The site on this YlbF family regulator from the Patescibacteria group mixes leucines and aromatic rings with acidic and basic side chains, mostly on helices. A binder must cover the nonpolar surface without stripping water from charges that it leaves unpaired.

Target sequence: MTKMTKREKISLLLTLKGEFTENLENIEGFAKDSYDSILLALHPKEKQTVESLTDFTTRFITVAKKYITEEYELRLKTFTHEDLDAQIAYYASGADKKELLITEQMLKIRERFRFETYSPYFDTSAFSRSTCGGCGCRGDDD

Starting minibinder, 68 residues: PEEAFRAIREAIKDPEIADRVVRDILEALLESRAPYVMARAFKNILLKYDLSPEEKKALVEINMKYFQ

Predicted structure:
């Protein structure tokens, strides 16, 4: 096998992570689904000023190209070949998906730890940031 | 993804719907290594569940913050 460049390793890594590479495969479909989701979330008054799908998609792709370039540059200057190989091995193994499967259970374990450890001195519900749960509190750009 | 699931559970009033939304997102994450799958999953969630306008907006913002 010929030697992979760092750039090729970054593309493989992003593919394994389920993120866009610089080839932007199927980005038009991504843009359309994002556009549809925006329309579904807007109040009727806000829909009157929404740009066309064509204009949104063109801008989406233009902006995405800019920021994927910045992401590649950051990874190129930050990681050695050895670093990238380790990252690739991790995601190729499926270990990331196994962690994903236990995420909710792990959060509950940590919640119990915080309660048992700190509740004599602090209100531990604030550690979970659940004080607004279900009340319509939205992340207005959290 | 831990932060995203927590945010979803805080945003959706009905805990049964929140559980289903988190499961739908988890299934999309497990099925595909392609980012367009997540955009489709979020669109489908907005169409599938009876969500308030505020909940819909919160889900779009969570998608933008954590999956885009």
């Amino acid at each position: 096998m010929t030697k992979m460049t760092k750039r090729e390793k970054i593309s493989l890594l992003l593919t394994l992570k389920g993120e866009f590479t610089e080839n932007l495969e199927n980005i038009e479909g991504f843009a359309k689904d994002s556009y549809d989701s925006i329309l579904l979330a807007l109040h009727p008054k806000e829909k009157q000023t929404v740009e066309s799908l064509t204009d949104f998609t063109t801008r989406f792709i233009t902006v995405a190209k800019k920021y994927i370039t910045e992401e590649y540059e950051l990874r190129l200057k930050t990681f050695t070949h050895e670093d990238l190989d380790a990252q690739i091995a991790y995601y190729a193994s499926g270990a990331d998906k196994k962690e994903l499967l236990i995420t909710e259970q792990m959060l509950k374990i940590r919640e119990r730890f915080r309660f048992e450890t700190y509740s004599p001195y602090f209100d531990t519900s604030a550690f979970s940031r659940s004080t607004c749960g279900g009340c319509g509190c939205r992340g207005d750009d959290d | 993804p831990e932060e995203a699931f927590r945010a979803i559970r805080e945003a959706i009033k009905d805990p049964e719907i929140a559980d289903r939304v988190v499961r739908d997102i988890l299934e999309a994450l497990l099925e595909s290594r392609a980012p367009y799958v997540m955009a489709r999953a979020f669109k489908n969630i907005l169409l599938k569940y009876d969500l308030s306008p505020e909940e819909k907006k919160a889900l779009v913002e969570i998608n933008m913050k954590y999956f885009q």

All structures and binding outcomes here are computed predictions, and none has been measured. Each variant is made from the parent, the best design so far. Residues belong to the binder unless identified as the target's.

## Arg33His

Next to the parent, the Arg33His variant is predicted to bind about equally well. In this loop, arginine hydrogen-bonds to the backbone of target Leu16 and Tyr91 but lies near the like charge of target Lys97. Histidine instead rests against target Lys17, so relief from repulsion may offset the lost bonds.

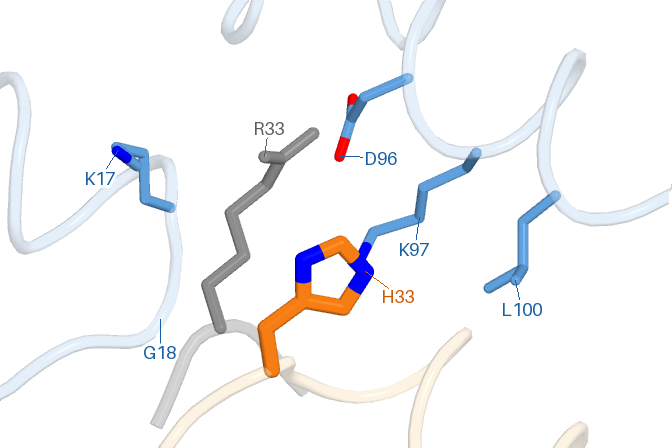
Arg33His, with the old side chain in gray, the new in orange, and target residues including Lys17 and Lys97 in blue. Throughout, dashed lines are the polar contacts of just the one model drawn; the text goes by what most predictions agree on, which may be fewer bonds.

## Lys65Tyr

Lys65Tyr brings essentially no change in predicted binding. Neither side chain makes steady contact with the target from this helix 4 position.

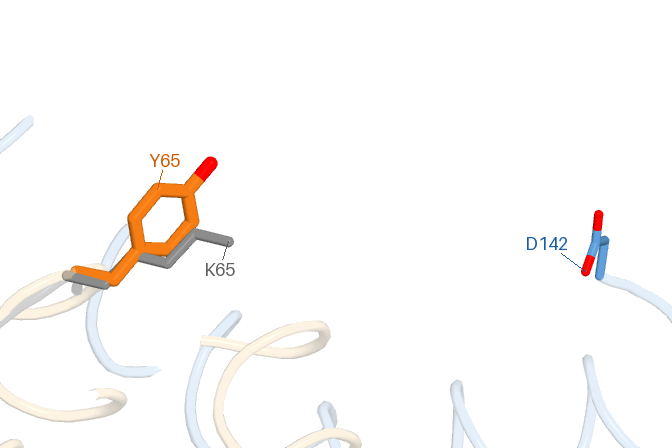
Lys65Tyr with target Asp142.

## Leu47Phe

Adding Leu47Phe is expected to weaken binding. Leucine in helix 3 lies against target Leu40. The ring may be too bulky there, but the variant cannot be placed reliably, so the cause is uncertain.

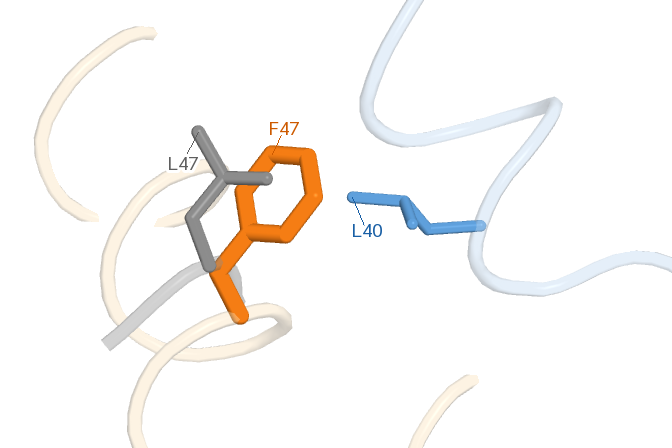
Leu47Phe with target Leu40.

## Glu54Trp

For Glu54Trp, computed binding strength stays about level. Neither glutamate nor tryptophan engages the target consistently from this part of helix 4.

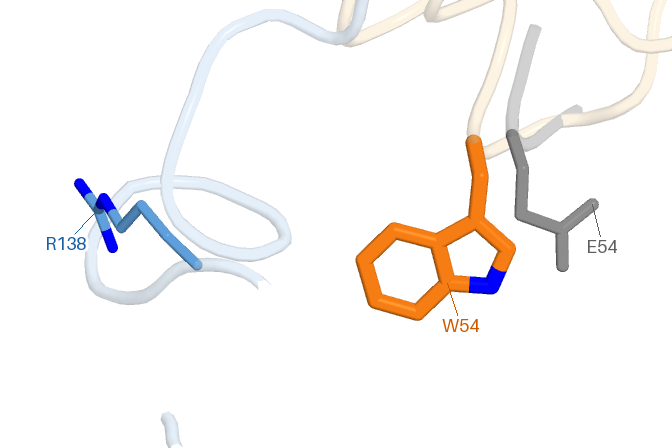
Glu54Trp with target Arg138.

## Leu29Trp + Arg33Lys + Tyr36Gln + Lys43Asn

With Leu29Trp + Arg33Lys + Tyr36Gln + Lys43Asn, the complex is predicted to form far less readily. Besides altering the loop, this replaces Leu29 against target Leu100, Tyr36 against target Phe30, and the Lys43 salt bridges to target Asp33 and Asp36. No dependable bound structure emerges, and no single replacement can be blamed.

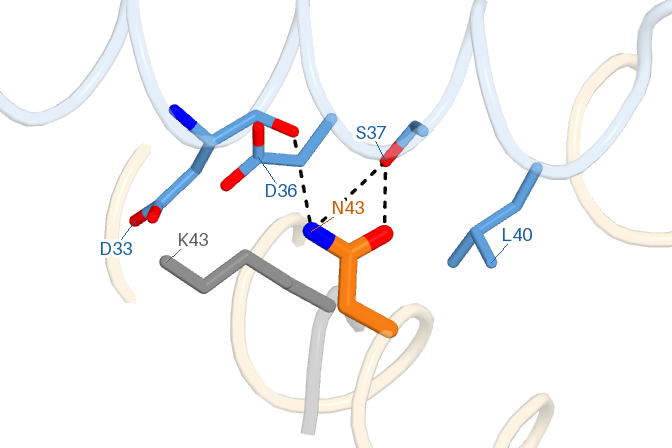
Lys43Asn with target Asp33, Asp36, Ser37 and Leu40.

## Pro53Tyr

Compared with the parent, Pro53Tyr is predicted to bind better. Proline in helix 4 only grazes target Ala41 and His43, whereas tyrosine lies against target Leu42, His43 and Pro44. The larger ring probably covers surface that proline cannot reach. This variant replaces the starting design as parent.

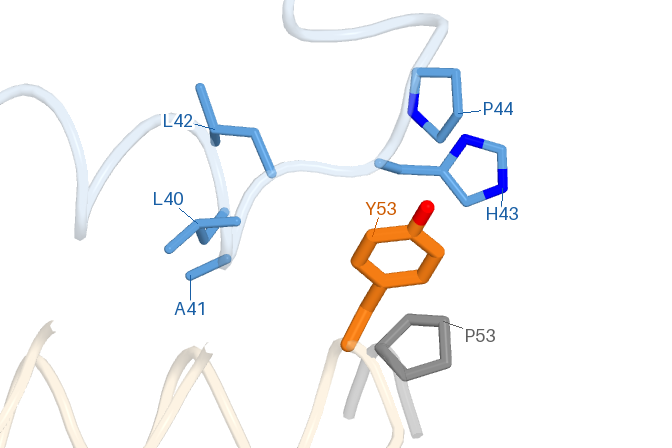
Pro53Tyr with target Leu40 through Pro44.

## Ala18Gly + Leu30Ile + Arg40Ile + Val60Thr

Ala18Gly + Leu30Ile + Arg40Ile + Val60Thr gives a worse predicted binder. Ile30 keeps contact with target Leu101 but loses target Leu100, Ile40 gives up the salt bridge to target Asp33, and Thr60 only brushes target Ser37. Gly18 has no steady target contact but could destabilize helix 2. Any of these may contribute.

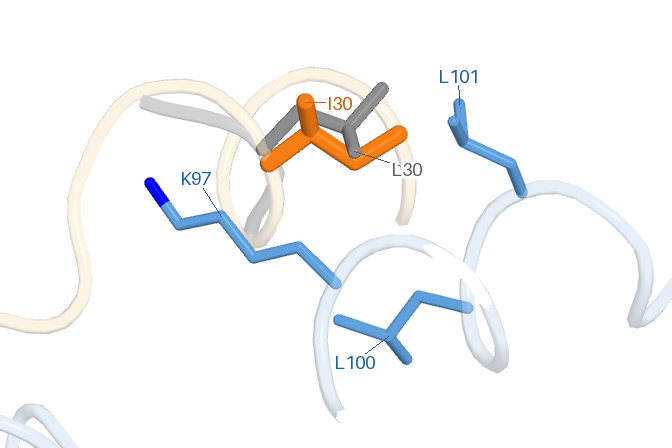
Leu30Ile with target Lys97, Leu100 and Leu101.

## Lys43Ile

Introducing Lys43Ile is expected to weaken binding. Lysine in helix 3 pairs with target Asp33 and Asp36. Isoleucine touches target Asp33 and Ser37 but forms no salt bridge, which suggests that this acidic patch needs a countercharge as well as packing.

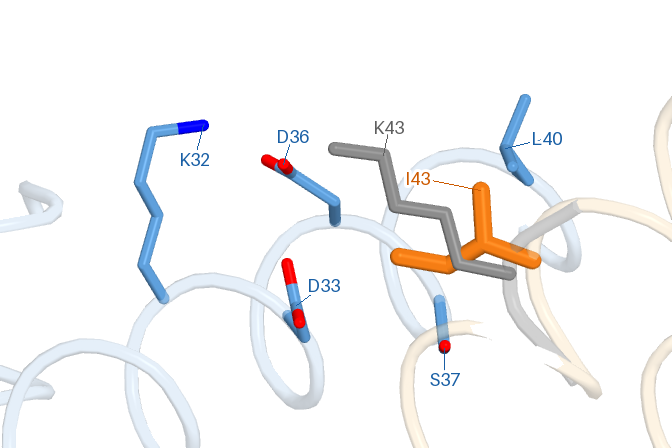
Lys43Ile with target Asp33, Asp36 and Ser37.

## Arg40Lys

For Arg40Lys, modelled binding strength is roughly preserved. Lysine in helix 3 still rests against target Asp33 but lacks arginine's salt bridge, so that particular bridge appears dispensable. The parent keeps arginine.

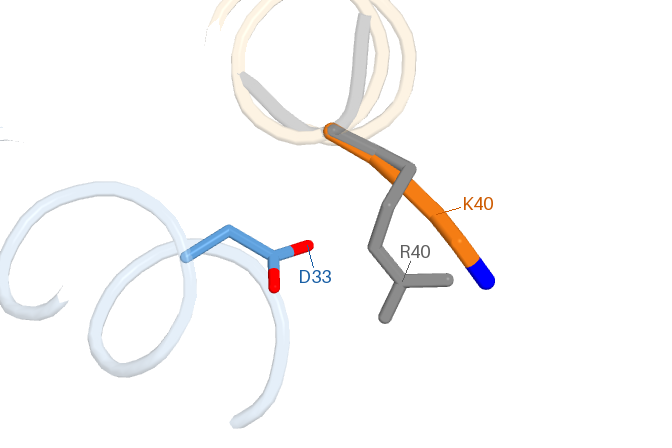
Arg40Lys with target Asp33.

## Pro15Val + Asp19Gln + Arg33Glu + Arg40Val

With Pro15Val + Asp19Gln + Arg33Glu + Arg40Val, the modelled complex forms less readily. Positions 15 and 19 have no steady contacts before or after. Glu33 trades contact with target Gly18 for a salt bridge to target Lys97, but approaches the like charge of target Asp96. Val40 scarcely reaches target Asp33. Repulsion and lost contact are both plausible causes.

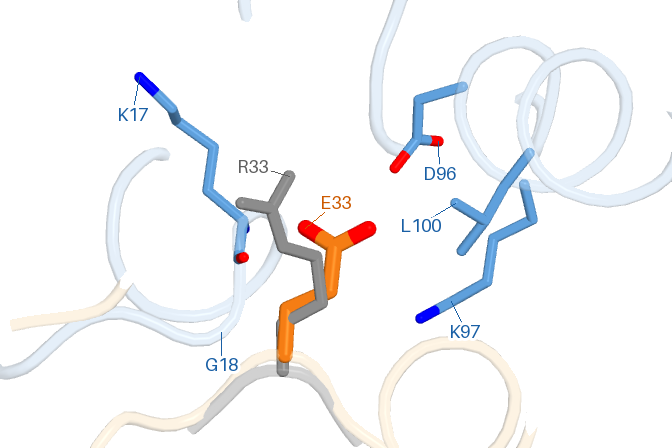
Arg33Glu with target Gly18, Asp96 and Lys97.

## Gln68Phe

Relative to the parent, Gln68Phe is predicted to bind better. The C-terminal glutamine contacts target Phe30, and phenylalanine also reaches target Phe60. A ring probably suits this aromatic cluster better than a polar amide does. Phe68 is carried forward.

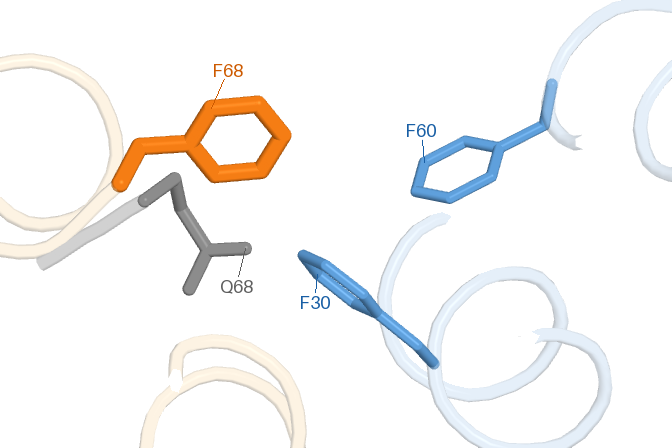
Gln68Phe with target Phe30 and Phe60.

## Val22Gln

Val22Gln yields little change in predicted binding. Valine in helix 2 sits against target Glu104, while glutamine only skims target Glu104 and Leu107. The salt bridge from Arg9 to target Glu104 also disappears without evident cost. The parent stands.

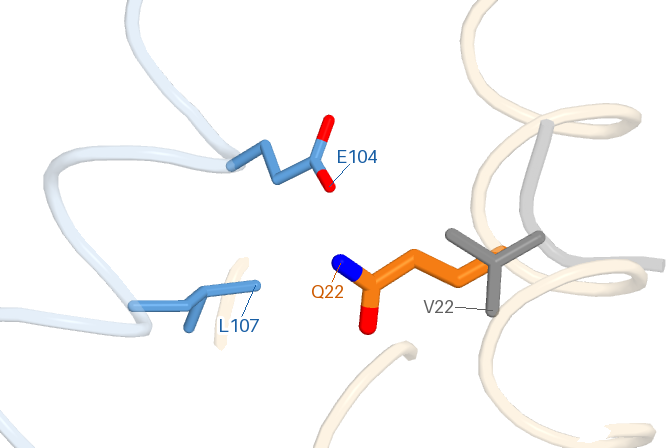
Val22Gln with target Glu104 and Leu107.

## Phe68Tyr

Adding Phe68Tyr is expected to leave binding about the same. Tyrosine stays against target Phe30 and exchanges contact with target Phe60 for a hydrogen bond to target Ser34, apparently an even trade. Phe68 is retained.

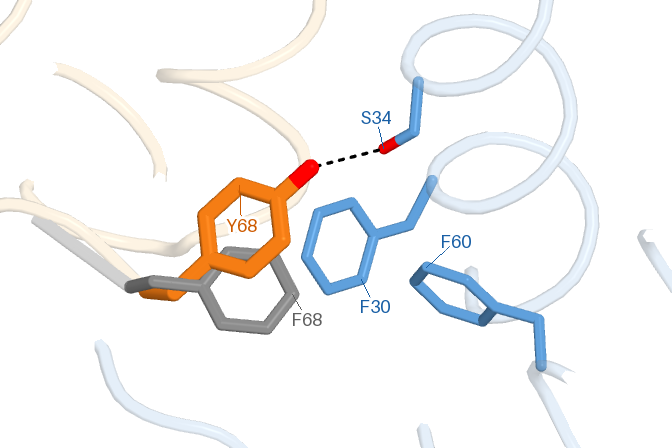
Phe68Tyr with target Phe30, Ser34 and Phe60.

## Tyr36His + Arg40Lys + Leu46Ile + Asn63Gln

For Tyr36His + Arg40Lys + Leu46Ile + Asn63Gln, predicted binding strength grows. The helix 3 replacements keep their packing partners: target Asn26 and Phe30 for His36, target Asp33 for Lys40, and target Ser37 and Leu40 for Ile46. Tyrosine's hydrogen bond to target Asn26 is lost, while in helix 4 the longer Gln63 gains one to target Ser34. That bond may help, but its effect is not isolated. All four replacements enter the parent.

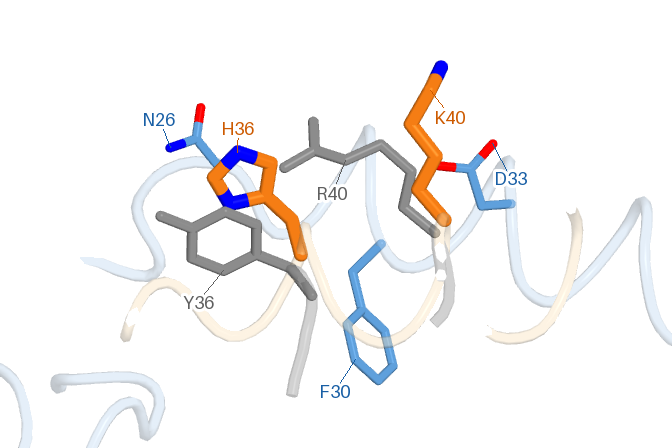
Tyr36His + Arg40Lys with target Asn26, Phe30 and Asp33.

## Lys57Leu

Next to the parent, Lys57Leu is predicted to bind about as well. Leucine in helix 4 retains contact with target Ala41 but loses target Leu42 and the salt bridge to target Glu46. The contacts do not explain why this costs so little. Lys57 stays.

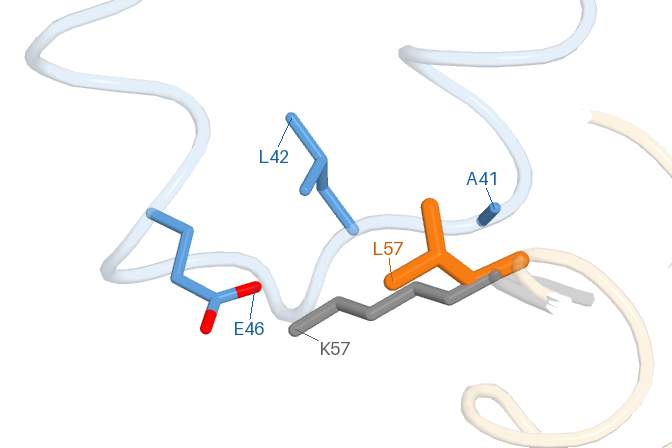
Lys57Leu with target Ala41, Leu42 and Glu46.

## Pro15Glu + His36Tyr + Tyr53His + Gln63Asp

Pro15Glu + His36Tyr + Tyr53His + Gln63Asp gives a far worse predicted binder. Glu15 gains a salt bridge to target Arg129, and Tyr36 keeps histidine's partners. His53 hydrogen-bonds to the backbone of target Ala41 and Leu42 but no longer covers target Pro44, and Asp63 loses the bond to target Ser34. The helix 4 losses may outweigh the gains, although the effects cannot be separated.

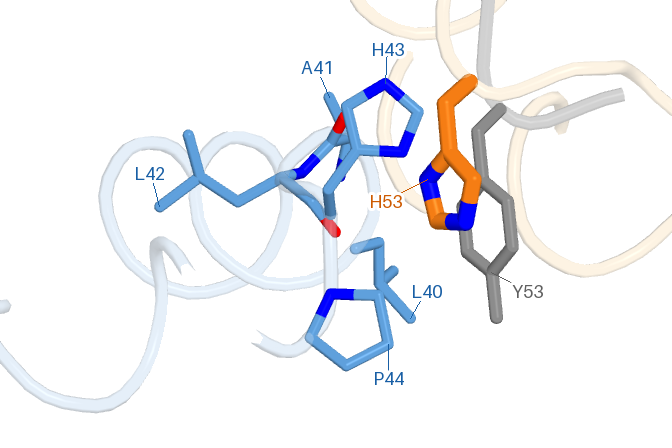
Tyr53His with target Leu40 through Pro44.

## The resulting design

The best design carries Tyr36His + Arg40Lys + Leu46Ile + Pro53Tyr + Asn63Gln + Gln68Phe. It is predicted to bind far better than the starting design, and its interface is modelled with confidence.

Final sequence: PEEAFRAIREAIKDPEIADRVVRDILEALLESRAPHVMAKAFKNIILKYDLSYEEKKALVEIQMKYFF

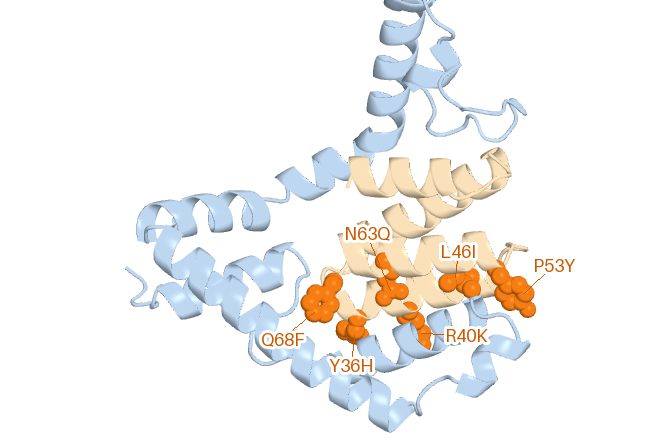
The final complex, with the target in pale blue, the binder in pale orange, and side chains that differ from the start as orange spheres.

The predictions favor aromatic rings at positions 53 and 68, each supported by a single replacement. Tyr53 covers target Ala41 through Pro44, and Phe68 joins target Phe20, Phe30 and Phe60, with tyrosine serving about as well. They also favor a positive charge at 43, facing target Asp33 and Asp36, and leucine at 47, against target Leu40.

Less directly, they support leucines at 26, 29 and 30 around target Leu100, histidine or tyrosine at 36, a long basic side chain at 40, and glutamine at 63 to reach target Ser34. They disfavor isoleucine at 43 and phenylalanine at 47, and possibly β-branched residues at 40, which appear only in combinations. The single replacements that add a ring without steady target contact, at 54 and 65, bring no predicted benefit.